The target is a bacterial glutaredoxin family protein.

Target sequence: MKSKVTIYSRHGCHLCDVMKDQVVQIQSDLQFTIEIIYIDKNIELEEKYGEQVPVIMIDGDIHDFFKLNETRFRKALTS

Starting antibody Fv, with VH and VL each numbered sequentially: VH: QVQLVQSGAEVKKPGSSVKVSCKASGYTFTSRNINWVRQAPGQGLEWMGWINPDLGLTYYNPKFKGRVTITADKSTSTAYMELSSLRSEDTAVYYCARLSFYIGLAYWGQGTTVTVSS VL: DIVMTQSPDSLAVSLGERATINCRSSQSRVYSDGTNYLEWYQQKPGQPPKLLIYKVSNRYSGVPDRFSGSGSGTDFTLTISSLQAEDVAVYYCFHRYMQSYTFGGGTKVEIK

A model of the two together, with the target as the first chain:
Amino acid sequence: MKSKVTIYSRHGCHLCDVMKDQVVQIQSDLQFTIEIIYIDKNIELEEKYGEQVPVIMIDGDIHDFFKLNETRFRKALTS
Amino acid sequence: QVQLVQSGAEVKKPGSSVKVSCKASGYTFTSRNINWVRQAPGQGLEWMGWINPDLGLTYYNPKFKGRVTITADKSTSTAYMELSSLRSEDTAVYYCARLSFYIGLAYWGQGTTVTVSS
Amino acid sequence: DIVMTQSPDSLAVSLGERATINCRSSQSRVYSDGTNYLEWYQQKPGQPPKLLIYKVSNRYSGVPDRFSGSGSGTDFTLTISSLQAEDVAVYYCFHRYMQSYTFGGGTKVEIK
């Protein structure tokens, strides 16, 4: 069963773009699905994630935020 | 009736640690980040860091990185700030404050005076 | 890494006169929807800070209309149109953008 990777993001967010690009590049090597959730102008999502985007989750569990550690991310997806 | 109630004043020696508590009530504790701000006597406000109590994520002002630890206990709706390796310049009033992302820091604790003296 | 610089450090104003406090950021940082999370806080001796203005110009609930905020880019202003005795305080600007949360140094307002 493929892991589901979720990224909470904001439009115009440089760190968000960097993390999305990293995850797409890793997807060339590992099998998982990507869901991008934009928090822009959504009160509940902004209050929950607004101070910490980008936030990356694996199968609903928090994995990393702001920057992605590629080694740690690959290990989480292959264990 | 959002309320943030902080622990009482502390007197500490240099080199020790202090842990200040901030008990939240009147709202869902996990719905907002708690920020910590300090103010030395006669000085301005200085942002220290925040915690997301739902996700357990923290972020610190680089000035304090390595000495400050912010935690939260969901079961008691209480946030904590621990400052280690205390120096005399850490003498300050320490505040917790709840952030609403669109608004700002509208709700503050009463402050906790920490005095570091030899 | 945004530095917020307030001026003046202190200000003496006669009752009923206008007080003007300036805050300058080292960089212009706004969210992609145009929102600038620039706030003003009032602090009286022995009290925690109190939110006055958010998003540059919005008055927080219960704040008298003699307080107004303005500005854009890197330059922001808090104006008290007719100073009252209860307005004697220190005023701080505060800017939030991603990883950068910064208070200005504060401006003390006194009665002349």

All structures here are predictions, and effects on binding are inferred from how their interfaces score, not from measurement.

## Step 1: VH L99F

VH L99, in CDR-H3, packs against target E51 and is changed to phenylalanine. The variant is a poorer predicted binder than the starting design, which remains the running best.

The complex cannot be modelled with confidence, so there are no new contacts to read. A rigid ring may be harder than leucine to fit beside E51.

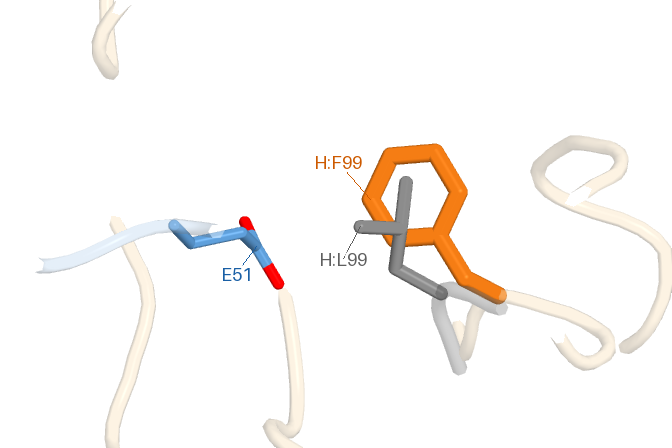
VH L99F near target E51, overlaid on the earlier pose, with the old side chain gray, the new one orange and the target blue. The close-ups each come from a single predicted structure, whose polar contacts are dashed; the discussion ignores those that don't recur across predictions.

## Step 2: VH D54R

In CDR-H2, VH D54 forms a salt bridge with target K48, and arginine reverses its charge. The result is a predicted loss, and D54 stays.

No reliable pose emerges. The likely problem is that an attractive pair gives way to two neighbouring positive charges.

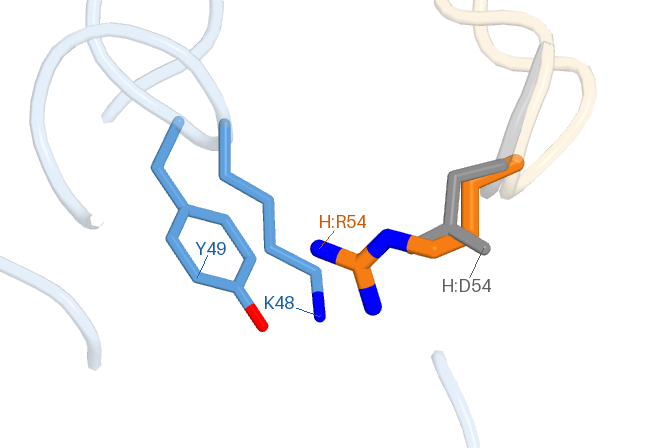
VH D54R overlaid on the earlier pose, with target K48 and Y49.

## Step 3: VH Y102L

VH Y102 in CDR-H3 rests on I43 and E46 of a target helix. With leucine here, the design is predicted to bind better and becomes the running best.

L102 keeps both contacts, adds packing on E47 and hydrogen bonds to E47 through its backbone. VH S100 also gains a hydrogen bond to E47, although VL D33 now lies near the like-charged target E46. The smaller side chain probably lets the loop settle closer to the helix.

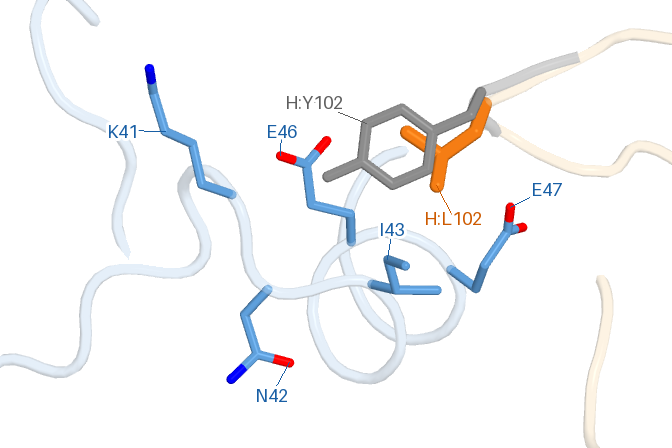
VH Y102L with target I43, E46 and E47.

## Step 4: VH L102F

Phenylalanine replaces VH L102, which touches target I43, E46 and E47 and makes the backbone bond to E47. This is a large predicted loss, so leucine is kept.

The pose is uncertain. Both aromatic residues trail leucine, suggesting that the site prefers a compact aliphatic group, though the contacts do not explain why phenylalanine costs so much.

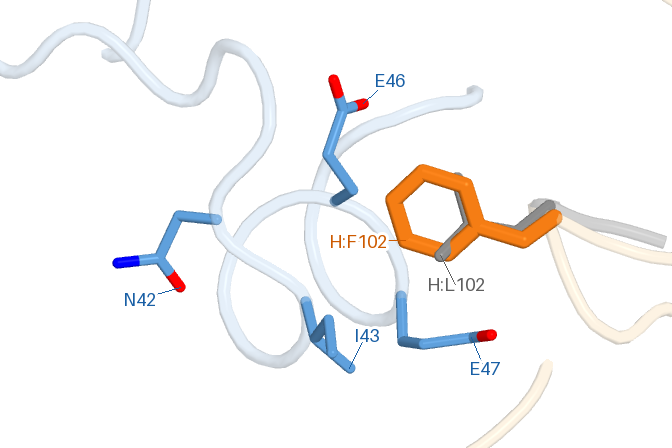
VH L102F beside target N42, I43, E46 and E47.

## Step 5: VH L57D

VH L57 in CDR-H2 lies against target Q52 and the strand residues I62 and F65. Changing it to aspartate gives a far poorer predicted binder, and the running best stands.

The model finds no dependable placement. A carboxylate on this largely nonpolar patch would probably give up water without finding a partner charge.

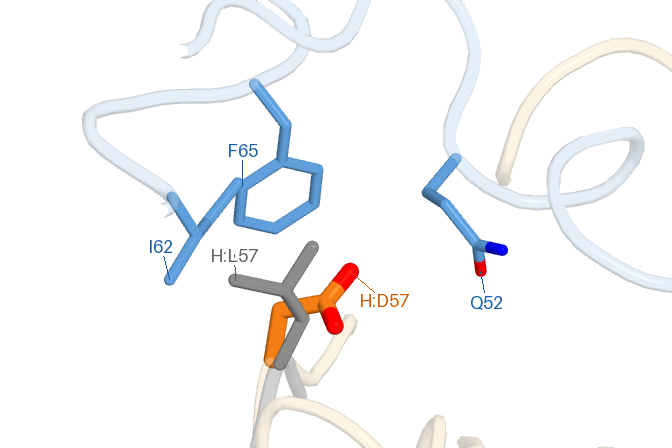
VH L57D overlaid on the earlier pose, with target Q52, I62 and F65.

## Step 6: VH L57G, VH F101L, VL S32Y

VH L57 covers target Q52, I62 and F65. VH F101 in CDR-H3 packs on target R10, E46, E47, G50 and E51, with a backbone hydrogen bond to E47. VL S32 in CDR-L1 bonds to the backbone of target H11. Changed together to glycine, leucine and tyrosine, they leave the design far inferior by the score, and none is kept.

There is no trustworthy structure to inspect. Two packing side chains shrink and a small polar one becomes bulky, so any of the three could be responsible.

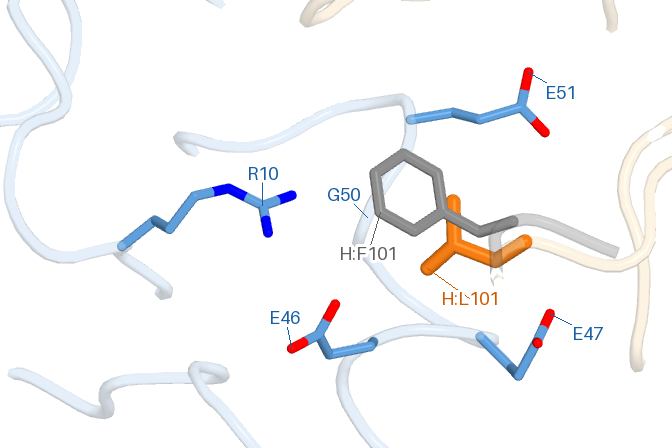
VH F101L overlaid on the earlier pose, with target R10, E46, E47, G50 and E51.

## Step 7: VH W50A

The indole of VH W50, in CDR-H2, spans target E51, Q52 and F65. Cut back to alanine, the design is predicted to bind much worse, and tryptophan stays.

The binding mode is no longer well defined. A methyl group presumably leaves a gap where the ring joined the target's helix to its strand.

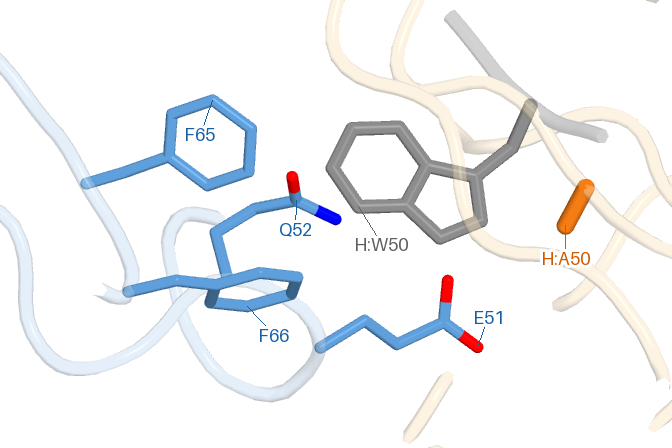
VH W50A with target E51, Q52, F65 and F66.

## Step 8: VL Q99E

VL Q99 in CDR-L3 touches target L15 and F66. Glutamate, similar in shape but charged, brings a predicted gain and enters the running best.

E99 still packs on F66, leaves L15 and forms no salt bridge. These contacts do not account for the improvement.

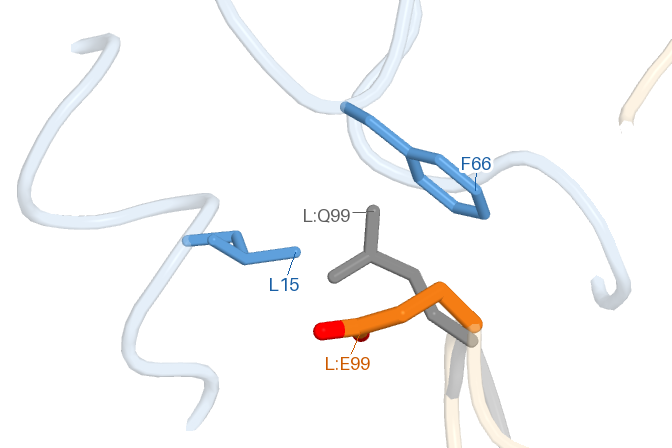
VL Q99E with target L15 and F66.

## Step 9: VH L99F

VH L99 still packs on target E51, and phenylalanine is now tried in the updated background. The variant is inferior by the score, so leucine remains.

This time a pose is available: F99 packs on E51, and VH N35 and W50 gain hydrogen bonds to it. However, VL S32 loses its packing on target G12, and VL M98 loses target L15. The ring may shift the antibody enough to loosen VL, which would fit the loss in both backgrounds.

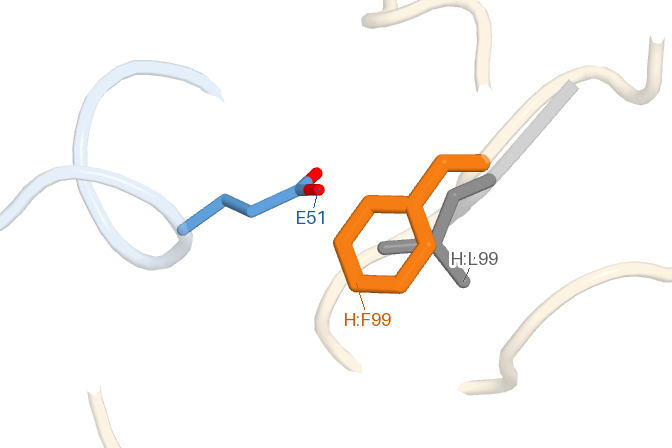
VH L99F next to target E51.

## Step 10: VH S31D, VL M98Q, VL Y101K

VH S31 in CDR-H1 only grazes target E47. In CDR-L3, VL M98 packs on target C13 and L15, while VL Y101 packs on and hydrogen bonds to target E51. The version with aspartate, glutamine and lysine is a better predicted binder, and all three changes carry forward.

D31 has no stable contact. Q98 keeps the methionine's packing and adds a hydrogen bond to the L15 backbone, and K101 forms a salt bridge with E51. Elsewhere, VH W50 reaches target F66 and VH L55 reaches Q52 and I62. The contacts of VH L57 with I62 and VH F101 with R10 lapse, as does the VL S32 bond to H11. The new polar pairings are plausible sources of the gain, but no change is tested alone.

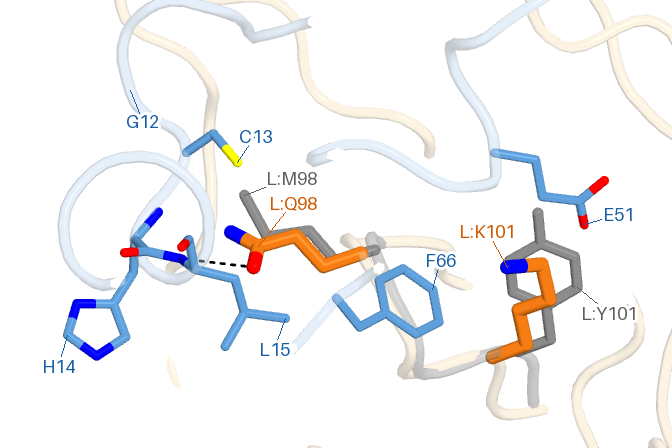
VL M98Q and Y101K with target C13, H14, L15 and E51.

## Step 11: VL Y31T

VL Y31 in CDR-L1 packs on the target loop residue R10. Threonine in its place produces a predicted loss and is set aside.

T31 still touches R10, but VL Y37 loses its hydrogen bond and packing with that arginine, and VL S32 loses a bond to the target G12 backbone. The tyrosine ring seems to hold the two loops in an arrangement that serves its neighbours.

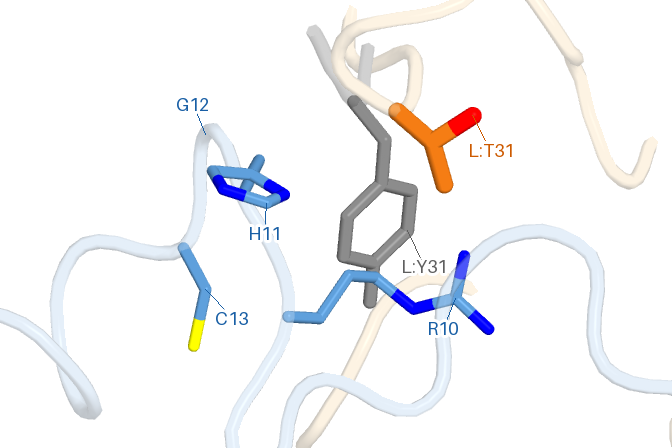
VL Y31T against target R10, H11, G12 and C13.

## Step 12: VL V30T

VL V30, also in CDR-L1, makes only glancing contact with target G12. With threonine, predicted binding is essentially unchanged, and the running best keeps valine.

T30 makes no lasting contact, as might be expected at the rim. Around target E51, VL R96 gains a salt bridge while VH N33 and W50 lose contacts, shifts that may offset each other.

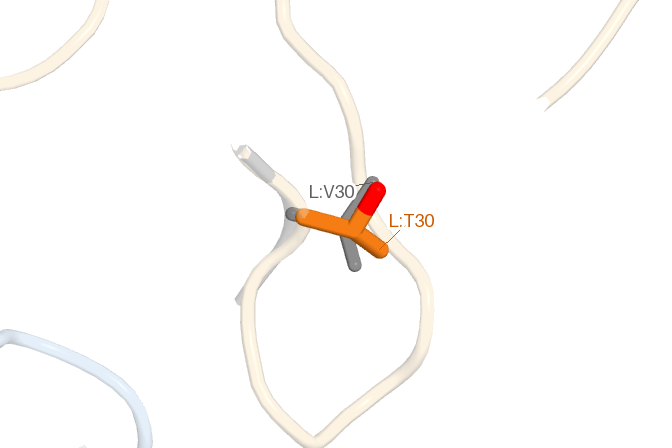
VL V30T, with no target residue close enough to draw.

## Step 13: VH L57F, VH L102Y, VL D33E

VH L57 now packs on target Q52 and F65, VH L102 holds I43, E46 and E47, and VL D33 in CDR-L1 just brushes target R10. Phenylalanine, tyrosine and glutamate at these sites together cause a large predicted loss, and the set is dropped.

F57 extends to target V55 and I62. Y102 hydrogen bonds to E46 but gives up the packing and backbone bond with E47. E33 forms a salt bridge with R10 yet sits near the acidic target D40. VH F101 regains R10 and VL R96 pairs with E51, while VH N33 and W50 lose contacts with E51 and VH N52 loses its bond to the K48 backbone. Step 3 makes tyrosine a suspect, but the blame cannot be divided. Added contacts evidently need not mean a better predicted fit.

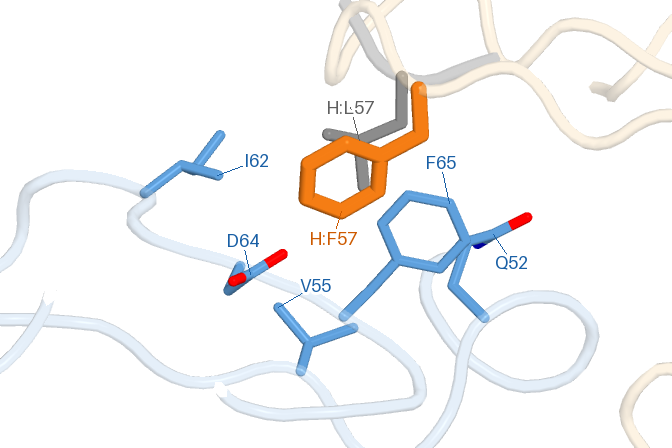
VH L57F with target Q52, V55, I62 and F65.

## Step 14: VL Y31D

VL Y31, packed on target R10, is changed to aspartate. The design is predicted to bind worse, and tyrosine is retained.

D31 does form a salt bridge with R10, while VL S32 bonds to the target H11 backbone and VH L57 regains I62. As with threonine, though, VL Y37 loses both its interactions with R10. A ring that helps position the arginine appears to be worth more than an opposite charge.

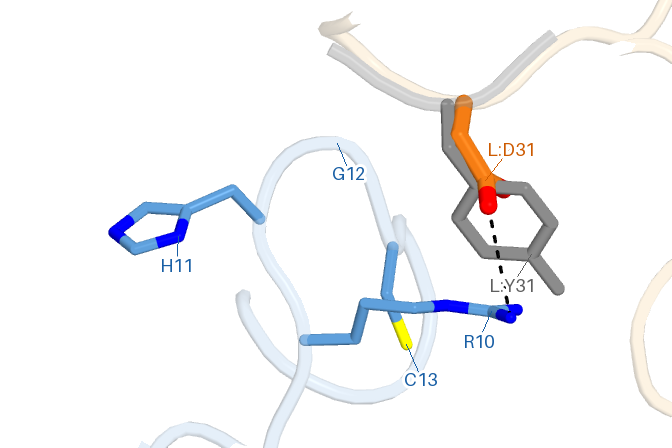
VL Y31D against target R10, H11, G12 and C13.

## Step 15: VH N33S

VH N33 in CDR-H1 hydrogen bonds to target E51 and Q52 and packs on E51. The serine variant is superior by the score and becomes the running best.

S33 keeps only the hydrogen bond to E51. VL Y31 gains packing on target G12 and VL Y97 bonds to the H14 backbone. Against that, VH N52 and D54 both release target K48, and VL D33 comes near the like-charged D40. A shorter donor may let the antibody settle toward the target's R10–L15 segment.

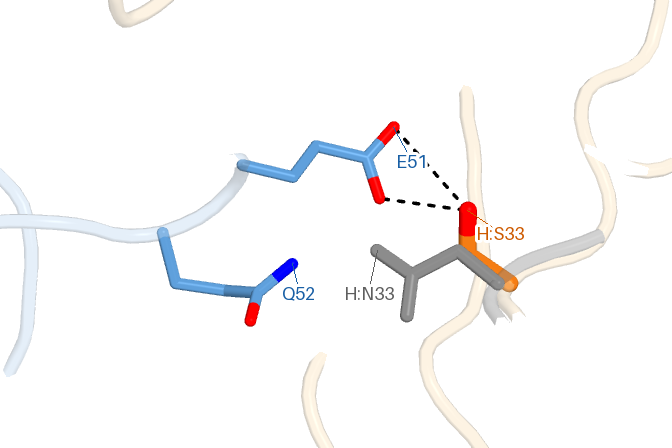
VH N33S with target E51 and Q52.

## What the target wants

The best design overall comes from step 15 and is a far better predicted binder than the start, with a confidently modelled interface. It carries VH S31D, N33S and Y102L, and VL M98Q, Q99E and Y101K.

Final design: VH: QVQLVQSGAEVKKPGSSVKVSCKASGYTFTDRSINWVRQAPGQGLEWMGWINPDLGLTYYNPKFKGRVTITADKSTSTAYMELSSLRSEDTAVYYCARLSFLIGLAYWGQGTTVTVSS VL: DIVMTQSPDSLAVSLGERATINCRSSQSRVYSDGTNYLEWYQQKPGQPPKLLIYKVSNRYSGVPDRFSGSGSGTDFTLTISSLQAEDVAVYYCFHRYQESKTFGGGTKVEIK

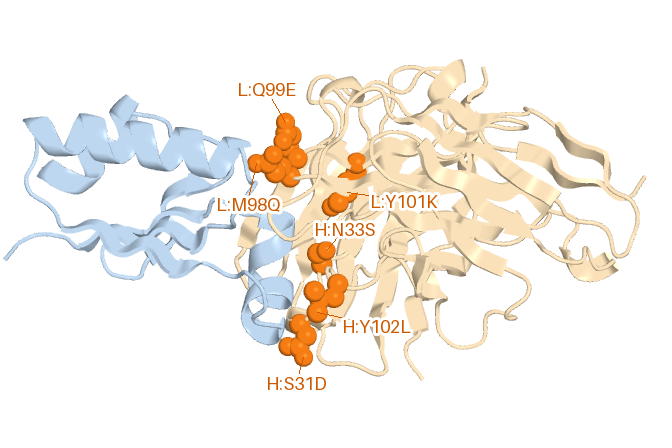
The final complex, with the target pale blue, the binder pale orange and the changed side chains as orange spheres.

The predictions favor surrounding target E51 with small hydrogen bond donors (VH S33 and N35), a positive charge (VL K101) and nonpolar packing (VH W50, L99 and F101). On the same helical face, they favor a compact aliphatic residue at VH 102 against I43, E46 and E47. E47 also takes a salt bridge from VH R32 and hydrogen bonds from VH S100 and the CDR-H3 backbone.

Target Q52, I62, F65 and F66 are best covered in the models by hydrophobic side chains: VH W50, L55, L57 and Y59. At the R10–L15 segment, the predictions favor tyrosines at VL 31 and 37 around the arginine, with polar groups such as VL S32, Y97 and Q98 bonding to the exposed backbone.

The predictions argue against rings at VH 99 or 102, removing the ring at VH 50, aspartate at VH 57, and small polar replacements for VL Y31, even one that makes a salt bridge. They also disfavor arginine at VH 54 near target K48, although the original salt bridge there is absent from the final model.